# Side-chain replacements in a minibinder against a Pseudomonas DUF4376 protein

An arginine, offering both a charged tip for hydrogen bonds and a long stem for packing, marked the helical site examined on this DUF4376 domain-containing protein from Pseudomonas. All structures and binding outcomes described here were computed predictions, and none was measured experimentally.

Target sequence: MIDFSQAVTKEMKAAATLELTRGQIAARRYDAETAGITVGGMFVDTGRDSQALITGAALSAFMDDTYVCNWKTPDGFIQLDGPTLISVSKAVRQHVQACFDRESELISALDARTFTEEMLKQGWPA

Starting binder, 63 residues: DYYPFYAAIIDLLARKIPSLSGERRRQARDLLDIFAGNFINSGYDERPENVDLMRRWRAVWAS

Co-folded model of the target and the binder:
Amino acid sequence: MIDFSQAVTKEMKAAATLELTRGQIAARRYDAETAGITVGGMFVDTGRDSQALITGAALSAFMDDTYVCNWKTPDGFIQLDGPTLISVSKAVRQHVQACFDRESELISALDARTFTEEMLKQGWPA
Amino acid sequence: DYYPFYAAIIDLLARKIPSLSGERRRQARDLLDIFAGNFINSGYDERPENVDLMRRWRAVWAS
């Protein structure tokens, strides 16, 4: 009595919905990841290019105690010293990791069938 | 594509940290965590050619 073609179609639809939802979670994580943060009153771009640039600057500061760099902000360039570059790099790293941790939590909720659409709007770092 | 940059620095730090001590070792581990974290979050750790690199990084972290 079971129509196997309908059962397969239902399973394919369920799988497609889960895949779509995983994509929505990843997209929200990317938006939060790249939204920027404020560190000590300074806005810091957290886009993937900026993540690479700040980590490179932190490495330069580690290699050279006297390292300073001109850092571009919306209001122009400011000079940042090594301790500040390392501190900002750690803050950026922590922000990005918090975004991925939230994504992991939502994927676990999806797998456990406790995920709700409202969760996409909640729990992301600021 | 930042893969070559992250990979090169992770490799350098993982090789150097065992010879460091005190504050320099702590700072180097902090940097390794930053570079490795970015590398993993970008998906580069899943490439087959990076298995050896990731093993070395994790060995340094465990020590």
């Amino acid at each position: 009595m079971i129509d196997f073609s309908q059962a397969v179609t239902k399973e394919m639809k369920a799988a497609a919905t889960l895949e779509l939802t995983r994509g929505q979670i990843a997209a929200r994580r990317y938006d939060a990841e790249t939204a920027g943060i404020t560190v000590g009153g300074m806005f810091v771009d957290t886009g993937r290019d900026s993540q690479a640039l700040i980590t490179g600057a932190a490495l330069s500061a580690f290699m050279d105690d006297t390292y300073v760099c001109n850092w571009k902000t919306p209001d122009g360039f400011i000079q940042l010293d090594g301790p500040t570059l390392i501190s900002v790099s750690k803050a950026v790293r922590q922000h990005v990791q918090a975004c991925f941790d939230r994504e992991s939590e939502l994927i676990s909720a999806l797998d456990a069938r406790t995920f709700t659409e409202e969760m996409l709007k909640q729990g992301w770092p600021a | 594509d930042y893969y070559p940059f992250y990979a090169a620095i992770i490799d350098l730090l993982a090789r150097k940290i065992p010879s460091l001590s005190g504050e320099r070792r702590r700072q180097a581990r902090d940097l390794l965590d930053i570079f490795a974290g970015n590398f993993i979050n970008s998906g580069y750790d899943e490439r087959p050619e990076n298995v050896d690199l990731m093993r070395r990084w994790r060995a340094v972290w465990a020590s």

In the starting model, that arginine, target Arg93, formed hydrogen bonds with Asn38, Asn41 and the backbone of Gly37 in binder helix 2. From the same helix, Ile34 lay against target Ser89, Lys90 and Arg93, and Asp30 formed a salt bridge with Lys90. Binder Arg24, Gln27, Ala28 and Leu31 gathered around target Phe62. Helix 1 placed Tyr2 and Tyr6 against target Ala52, and Ile9 against target Leu59. Each variant was made from, and compared with, the best design so far.

## p.Gly37Trp

According to the model, p.Gly37Trp likely diminished binding greatly. Gly37 in helix 2 had made a backbone hydrogen bond to target Arg93, whereas the variant could not be placed reliably on the target. A bulky indole may have been hard to accommodate at so close an approach. The starting design was retained.

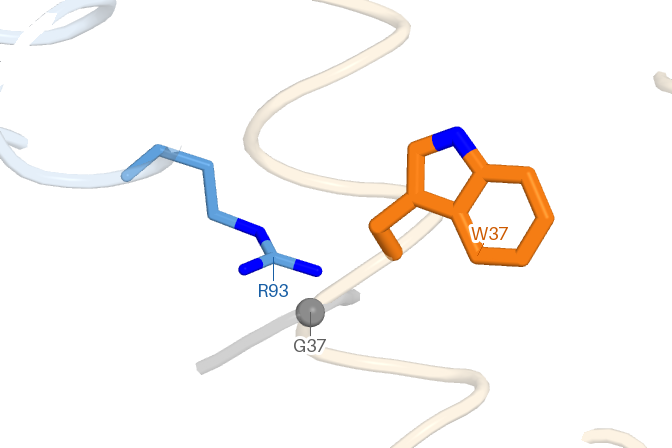
Close-up of p.Gly37Trp with target Arg93, showing the old residue in gray, the new side chain in orange and the target residue in blue. Here and below, any dashes link polar atoms that lie close in one sampled model; the discussion ignores those that don't recur across predictions.

## p.Phe5Ile

The predicted affinity of the p.Phe5Ile variant probably stayed level with that of the starting design. Phe5 in helix 1 had only grazed target Ala52, Thr55 and Gly56, and isoleucine made no lasting contact. Binder Tyr2 lost its hold on target Asp49, while binder Gln27 gained packing against target Ile86. The replacement was not kept.

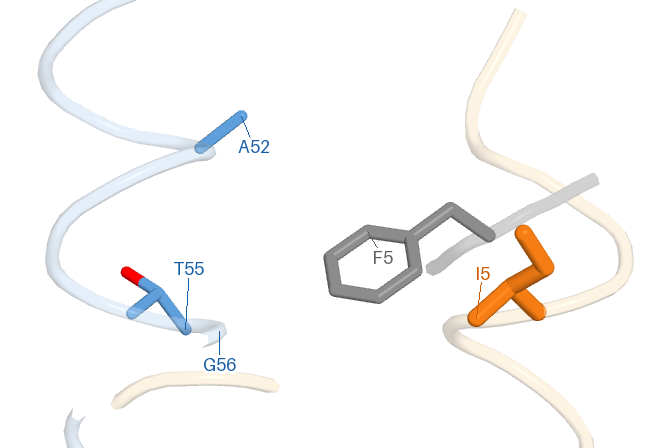
The p.Phe5Ile replacement with target Ala52, Thr55 and Gly56.

## p.Phe5Val

The p.Phe5Val replacement was about neutral with respect to computed affinity. Like isoleucine, valine did not steadily reach the target, and binder Gln27 gained packing on target Ile86 as binder Tyr2 lost it on target Asp49. The ring's glancing contacts had apparently contributed little, and Phe5 stayed.

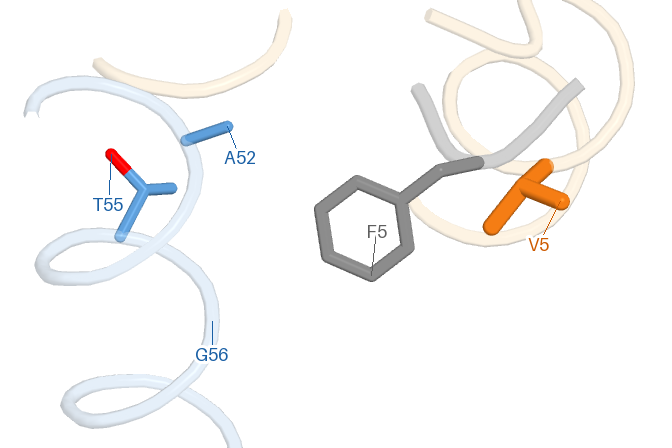
The p.Phe5Val replacement with target Ala52, Thr55 and Gly56.

## p.Asn38Phe

When p.Asn38Phe was introduced into the starting design, predicted binding was greatly improved. Asn38 in helix 2 had offered a hydrogen bond to target Arg93, whereas phenylalanine nestled against target Gln51, Thr55, Arg93 and Val96. Binder Asn41 also gained a hydrogen bond to target Gln97, and binder Gln27 reached target Ile86. Covering the valine and the nonpolar parts of its polar neighbours with a ring probably outweighed the lost bond. This variant became the best design so far.

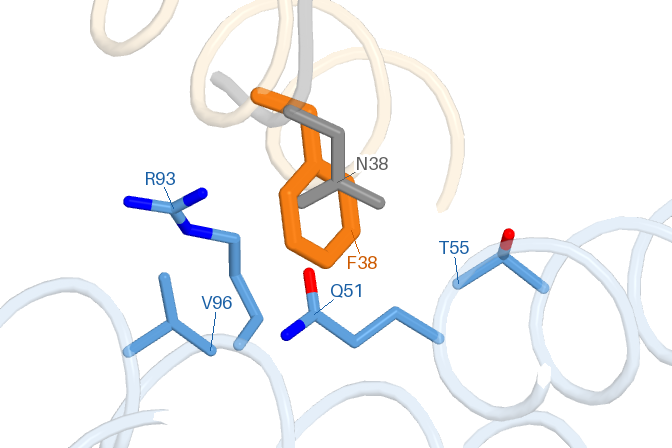
The p.Asn38Phe replacement with target Gln51, Thr55, Arg93 and Val96.

## p.Trp57Val

Judging from the model, p.Trp57Val likely enhanced binding. Position 57 lay in binder helix 3, and neither side chain made sustained contact with the target, so the contacts did not explain the gain. An effect on the binder's own fold was possible. Val57 was carried forward with Phe38.

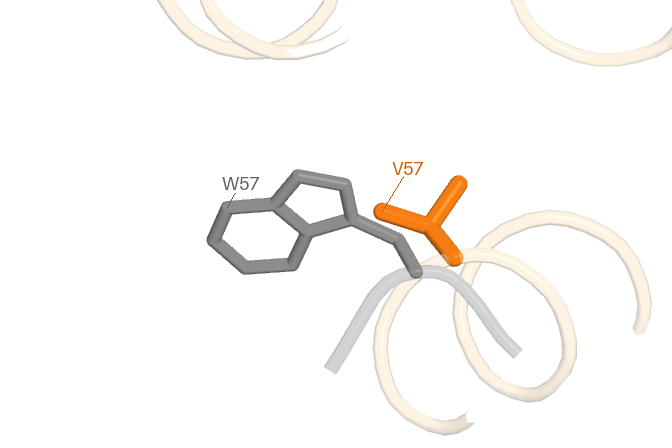
The p.Trp57Val replacement, with no target residue near enough to draw.

## p.Phe35Ala and p.Ser42Gln

The modelled affinity of the variant combining p.Phe35Ala and p.Ser42Gln probably rose above that of the best design so far. In helix 2, Phe35 had rested on target Thr55 and Leu59, while alanine merely brushed Thr55. Ser42 had lacked a stable contact, while glutamine lay against target Arg48 and hydrogen-bonded to target Gln51.

Elsewhere, binder Tyr2 gained packing on target Arg48, and binder Phe5 on target Ala52 and Gly56. Binder Ile34 and Phe38 lost target Thr55, and binder Gln27 lost target Ile86. Removing a large ring may have let helix 1 settle closer, but this variant alone could not apportion the credit. Both replacements were kept.

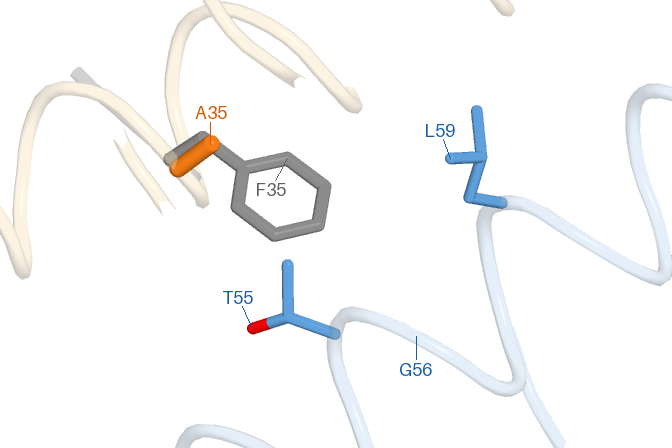
The p.Phe35Ala replacement with target Thr55, Gly56 and Leu59.

## p.Gly37Trp and p.Asn41Tyr

Together, p.Gly37Trp and p.Asn41Tyr reduced predicted affinity for the target. Trp37 leaned on target Arg93 without the backbone hydrogen bond that glycine had made. One turn along helix 2, Asn41 had hydrogen-bonded to target Arg93 and Gln97 and touched Phe100, whereas tyrosine only packed against Val96, Gln97 and Phe100. The added packing, including binder Leu13 on target Leu59, apparently did not repay the lost bonds. Neither replacement was kept.

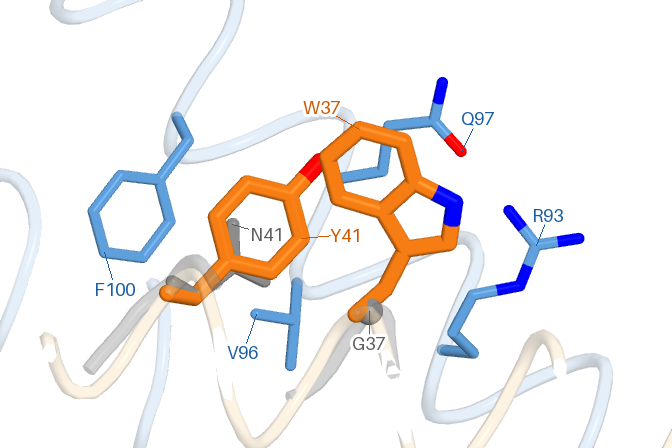
The p.Gly37Trp and p.Asn41Tyr replacements with target Arg93, Val96, Gln97 and Phe100.

## p.Ser19Gly

When p.Ser19Gly was introduced into the best design so far, computed binding was essentially unchanged. Neither residue at this helix 1 position engaged the target steadily. Binder Arg26 no longer sat near the like-charged target Lys90, but this brought no evident benefit, and Ser19 was retained.

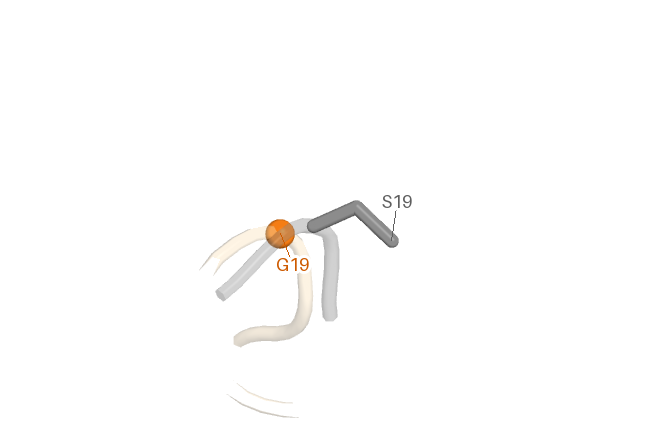
The p.Ser19Gly replacement, with no target residue close enough to show.

## p.Arg24Ser and p.Asn41Leu

By the model's account, p.Arg24Ser with p.Asn41Leu likely diminished binding. Arg24 in helix 2 had lain against target Phe62 and hydrogen-bonded to its backbone, but serine scarcely reached it. Leu41 contacted target Val96, Gln97 and Phe100 yet could not reproduce asparagine's hydrogen bonds to Arg93 and Gln97. The bond from binder Gly37 to target Arg93 also disappeared. Loss of polar contacts around Arg93 was again a plausible cause, although the two replacements were not separated here. The pair was set aside.

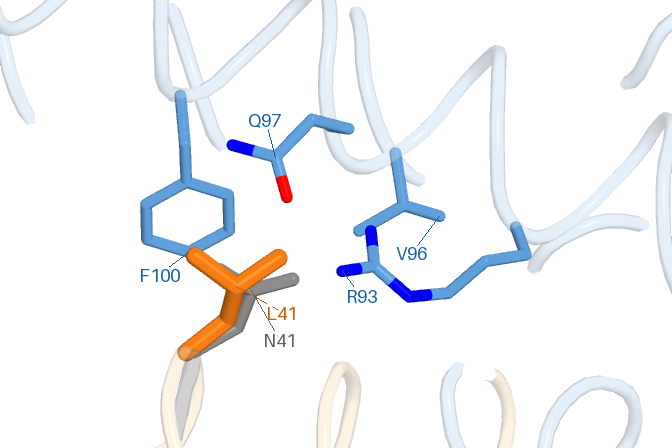
The p.Asn41Leu replacement with target Arg93, Val96, Gln97 and Phe100.

## p.Ile34Arg

The predicted affinity of the p.Ile34Arg variant probably sank far below that of the best design so far. Ile34 in helix 2 had fitted against target Ser89, Lys90 and Arg93, and with arginine no dependable bound arrangement emerged. A long cationic side chain beside these basic residues presumably added repulsion while removing compact nonpolar packing. Ile34 was retained.

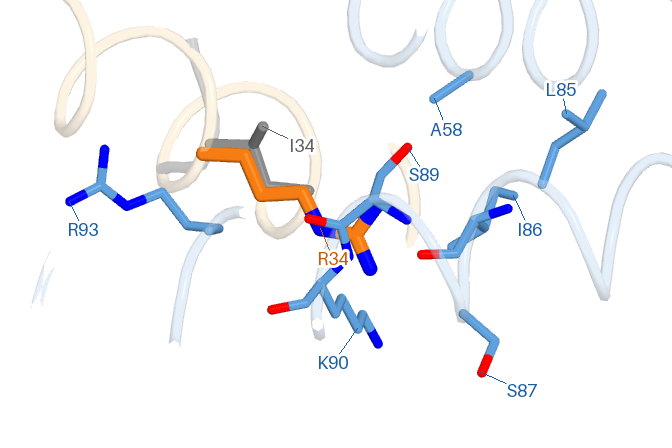
The p.Ile34Arg variant laid onto the earlier design's pose, with target residues including Ser89, Lys90 and Arg93.

## p.Asn50Ala

The p.Asn50Ala replacement enhanced modelled affinity for the target. Neither residue at this helix 3 position had a persistent target contact. Binder Tyr2 lost its packing on target Arg48, as did binder Phe5 on target Gly56, so the interface offered no explanation. Alanine's preference for helices may have steadied the binder itself. This variant became the best design so far.

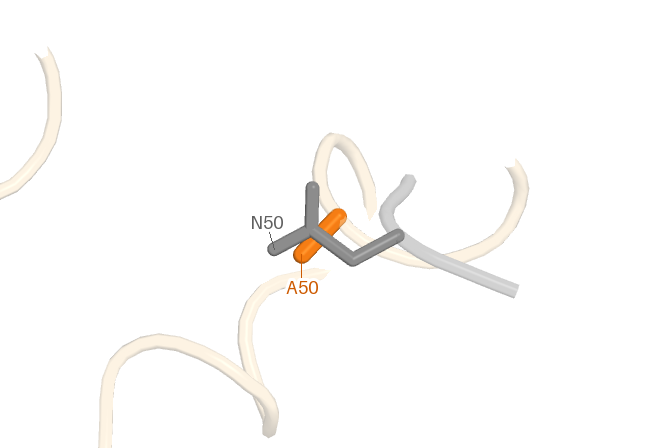
The p.Asn50Ala replacement, with no target residue within drawing range.

## p.Leu12Met

When p.Leu12Met was introduced, predicted binding remained much the same. Leu12 in helix 1 had only skimmed target Leu59, and the longer, more flexible methionine packed against it. This extra nonpolar contact seemed too minor to matter, and the replacement was not adopted.

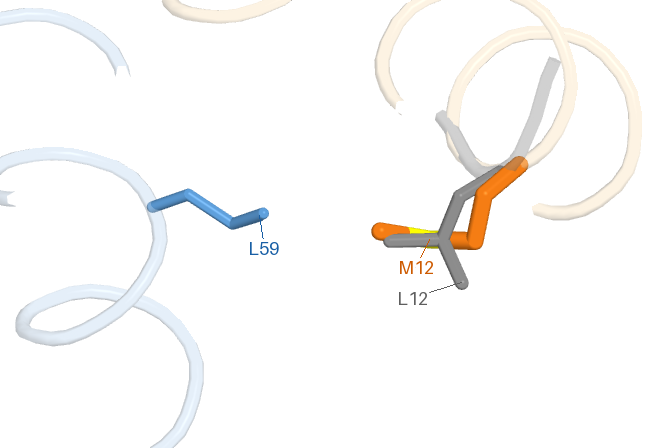
The p.Leu12Met replacement with target Leu59.

## p.Gln42Leu

The model indicated that p.Gln42Leu likely had no appreciable effect on binding. Leucine preserved this helix 2 position's packing against target Arg48 but gave up the hydrogen bond to target Gln51. That bond therefore appeared dispensable, as is common where water can substitute for a polar partner. Gln42 stayed.

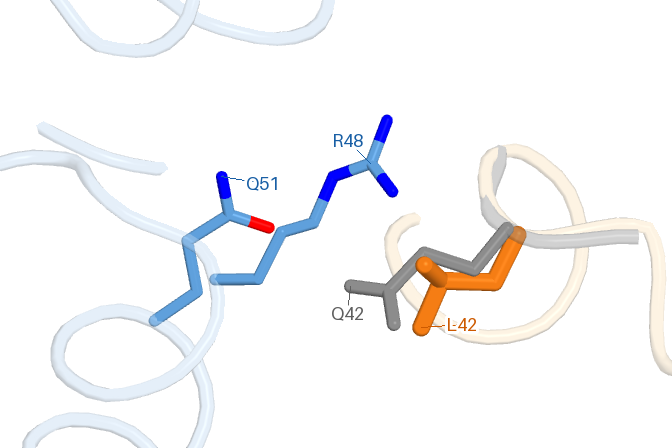
The p.Gln42Leu replacement with target Arg48 and Gln51.

## p.Arg24Trp

The computed affinity of the p.Arg24Trp variant probably stayed level with that of the best design so far. Tryptophan still lay against target Phe62, although arginine's hydrogen bond to that residue's backbone was gone. Either aromatic packing compensated or the bond had been worth little. Arg24 was retained.

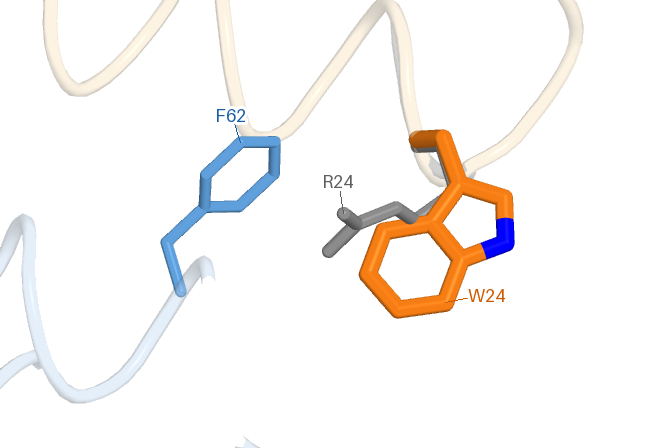
The p.Arg24Trp replacement with target Phe62.

## p.Tyr2Trp

The p.Tyr2Trp replacement was roughly neutral with respect to predicted affinity. Like tyrosine, tryptophan at the start of helix 1 hydrogen-bonded to target Asp49 and rested on Asp49 and Ala52, suggesting that either aromatic donor could serve. New contacts from binder Phe5 to target Gly56 and from binder Leu13 to target Leu59 brought no clear advantage. Tyr2 stayed.

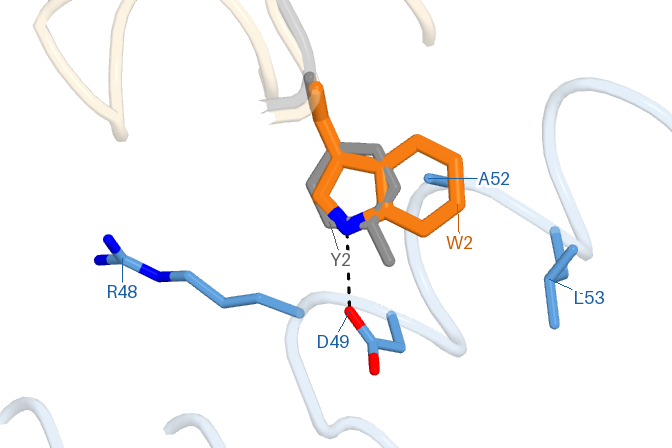
The p.Tyr2Trp replacement with target Arg48, Asp49, Ala52 and Leu53.

## p.Gln42Ser

When p.Gln42Ser restored the starting residue, modelled binding was left essentially unchanged. Serine hardly reached target Arg48 and made no bond to target Gln51, and binder Arg26 moved out of range of target Lys90. Tolerance of this reversal suggested that the earlier paired gain owed more to p.Phe35Ala, although the design had since acquired Ala50. Gln42 was retained.

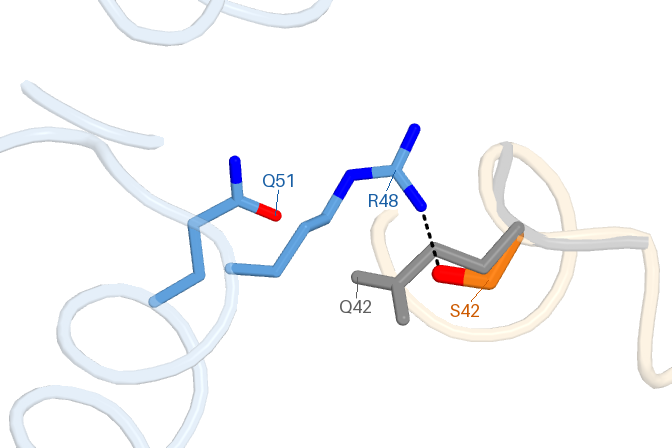
The p.Gln42Ser replacement with target Arg48 and Gln51.

## p.Phe5His

According to the model, p.Phe5His likely made little difference to binding. Histidine kept phenylalanine's packing on target Ala52 and added a hydrogen bond to its backbone, while binder Ile9 and Leu13 gained contact with target Thr55 and Leu59, respectively. The cost of removing water from a more polar ring may have offset these additions. The replacement was not kept.

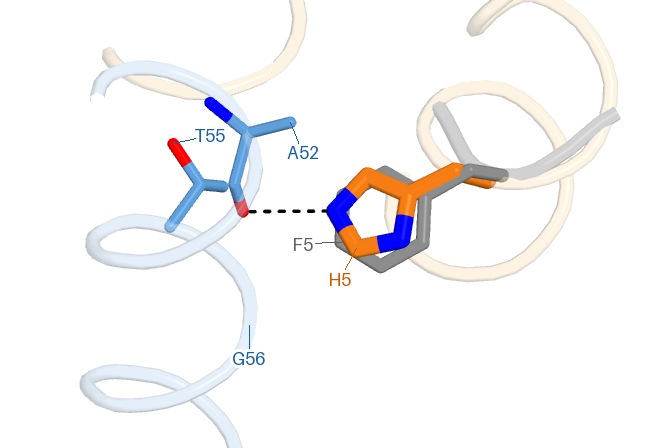
The p.Phe5His replacement with target Ala52, Thr55 and Gly56.

## p.Phe35Ala, p.Asn38Phe, p.Ser42Gln, p.Asn50Ala and p.Trp57Val combined

The best design overall carried these five replacements. It was predicted to bind far better than the starting design, and its interface was modelled with confidence.

Final sequence: DYYPFYAAIIDLLARKIPSLSGERRRQARDLLDIAAGFFINQGYDERPEAVDLMRRVRAVWAS

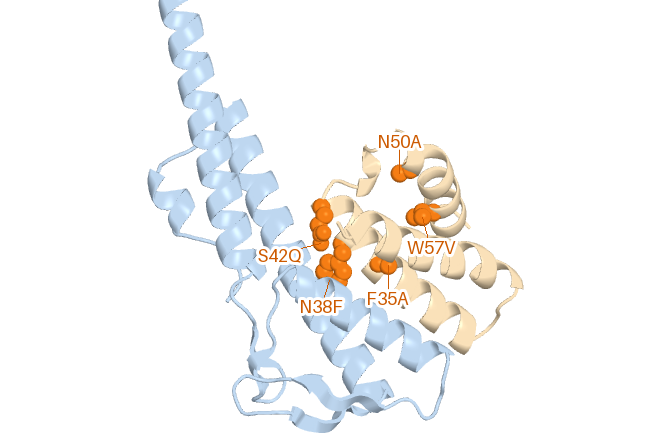
The whole final complex, with the target in pale blue, the binder in pale orange and side chains that differ from the start as orange spheres.

The predictions favored a binder whose helix 2 combined nonpolar packing with hydrogen bonds around target Arg93. This meant an aromatic ring at binder position 38, lying against target Gln51, Val92, Arg93 and Val96, and a nonpolar isoleucine at position 34. Gly37 and Asn41 supplied the hydrogen bonds, although Asn41 was varied only alongside other positions. The salt bridge from binder Asp30 to target Lys90 persisted, as did packing by binder Tyr6, Ile9 and Leu31, but their importance went untested.

A small side chain appeared preferable at binder position 35, and Ala50 and Val57 were favored without steady target contact. Positions 2, 5, 12 and 42 tolerated the alternatives tried, and either arginine or tryptophan at position 24 could cover target Phe62. The predictions argued against arginine at binder position 34, against tryptophan's bulk at position 37 and, more tentatively, against exchanging the hydrogen bonds of Asn41 for packing alone.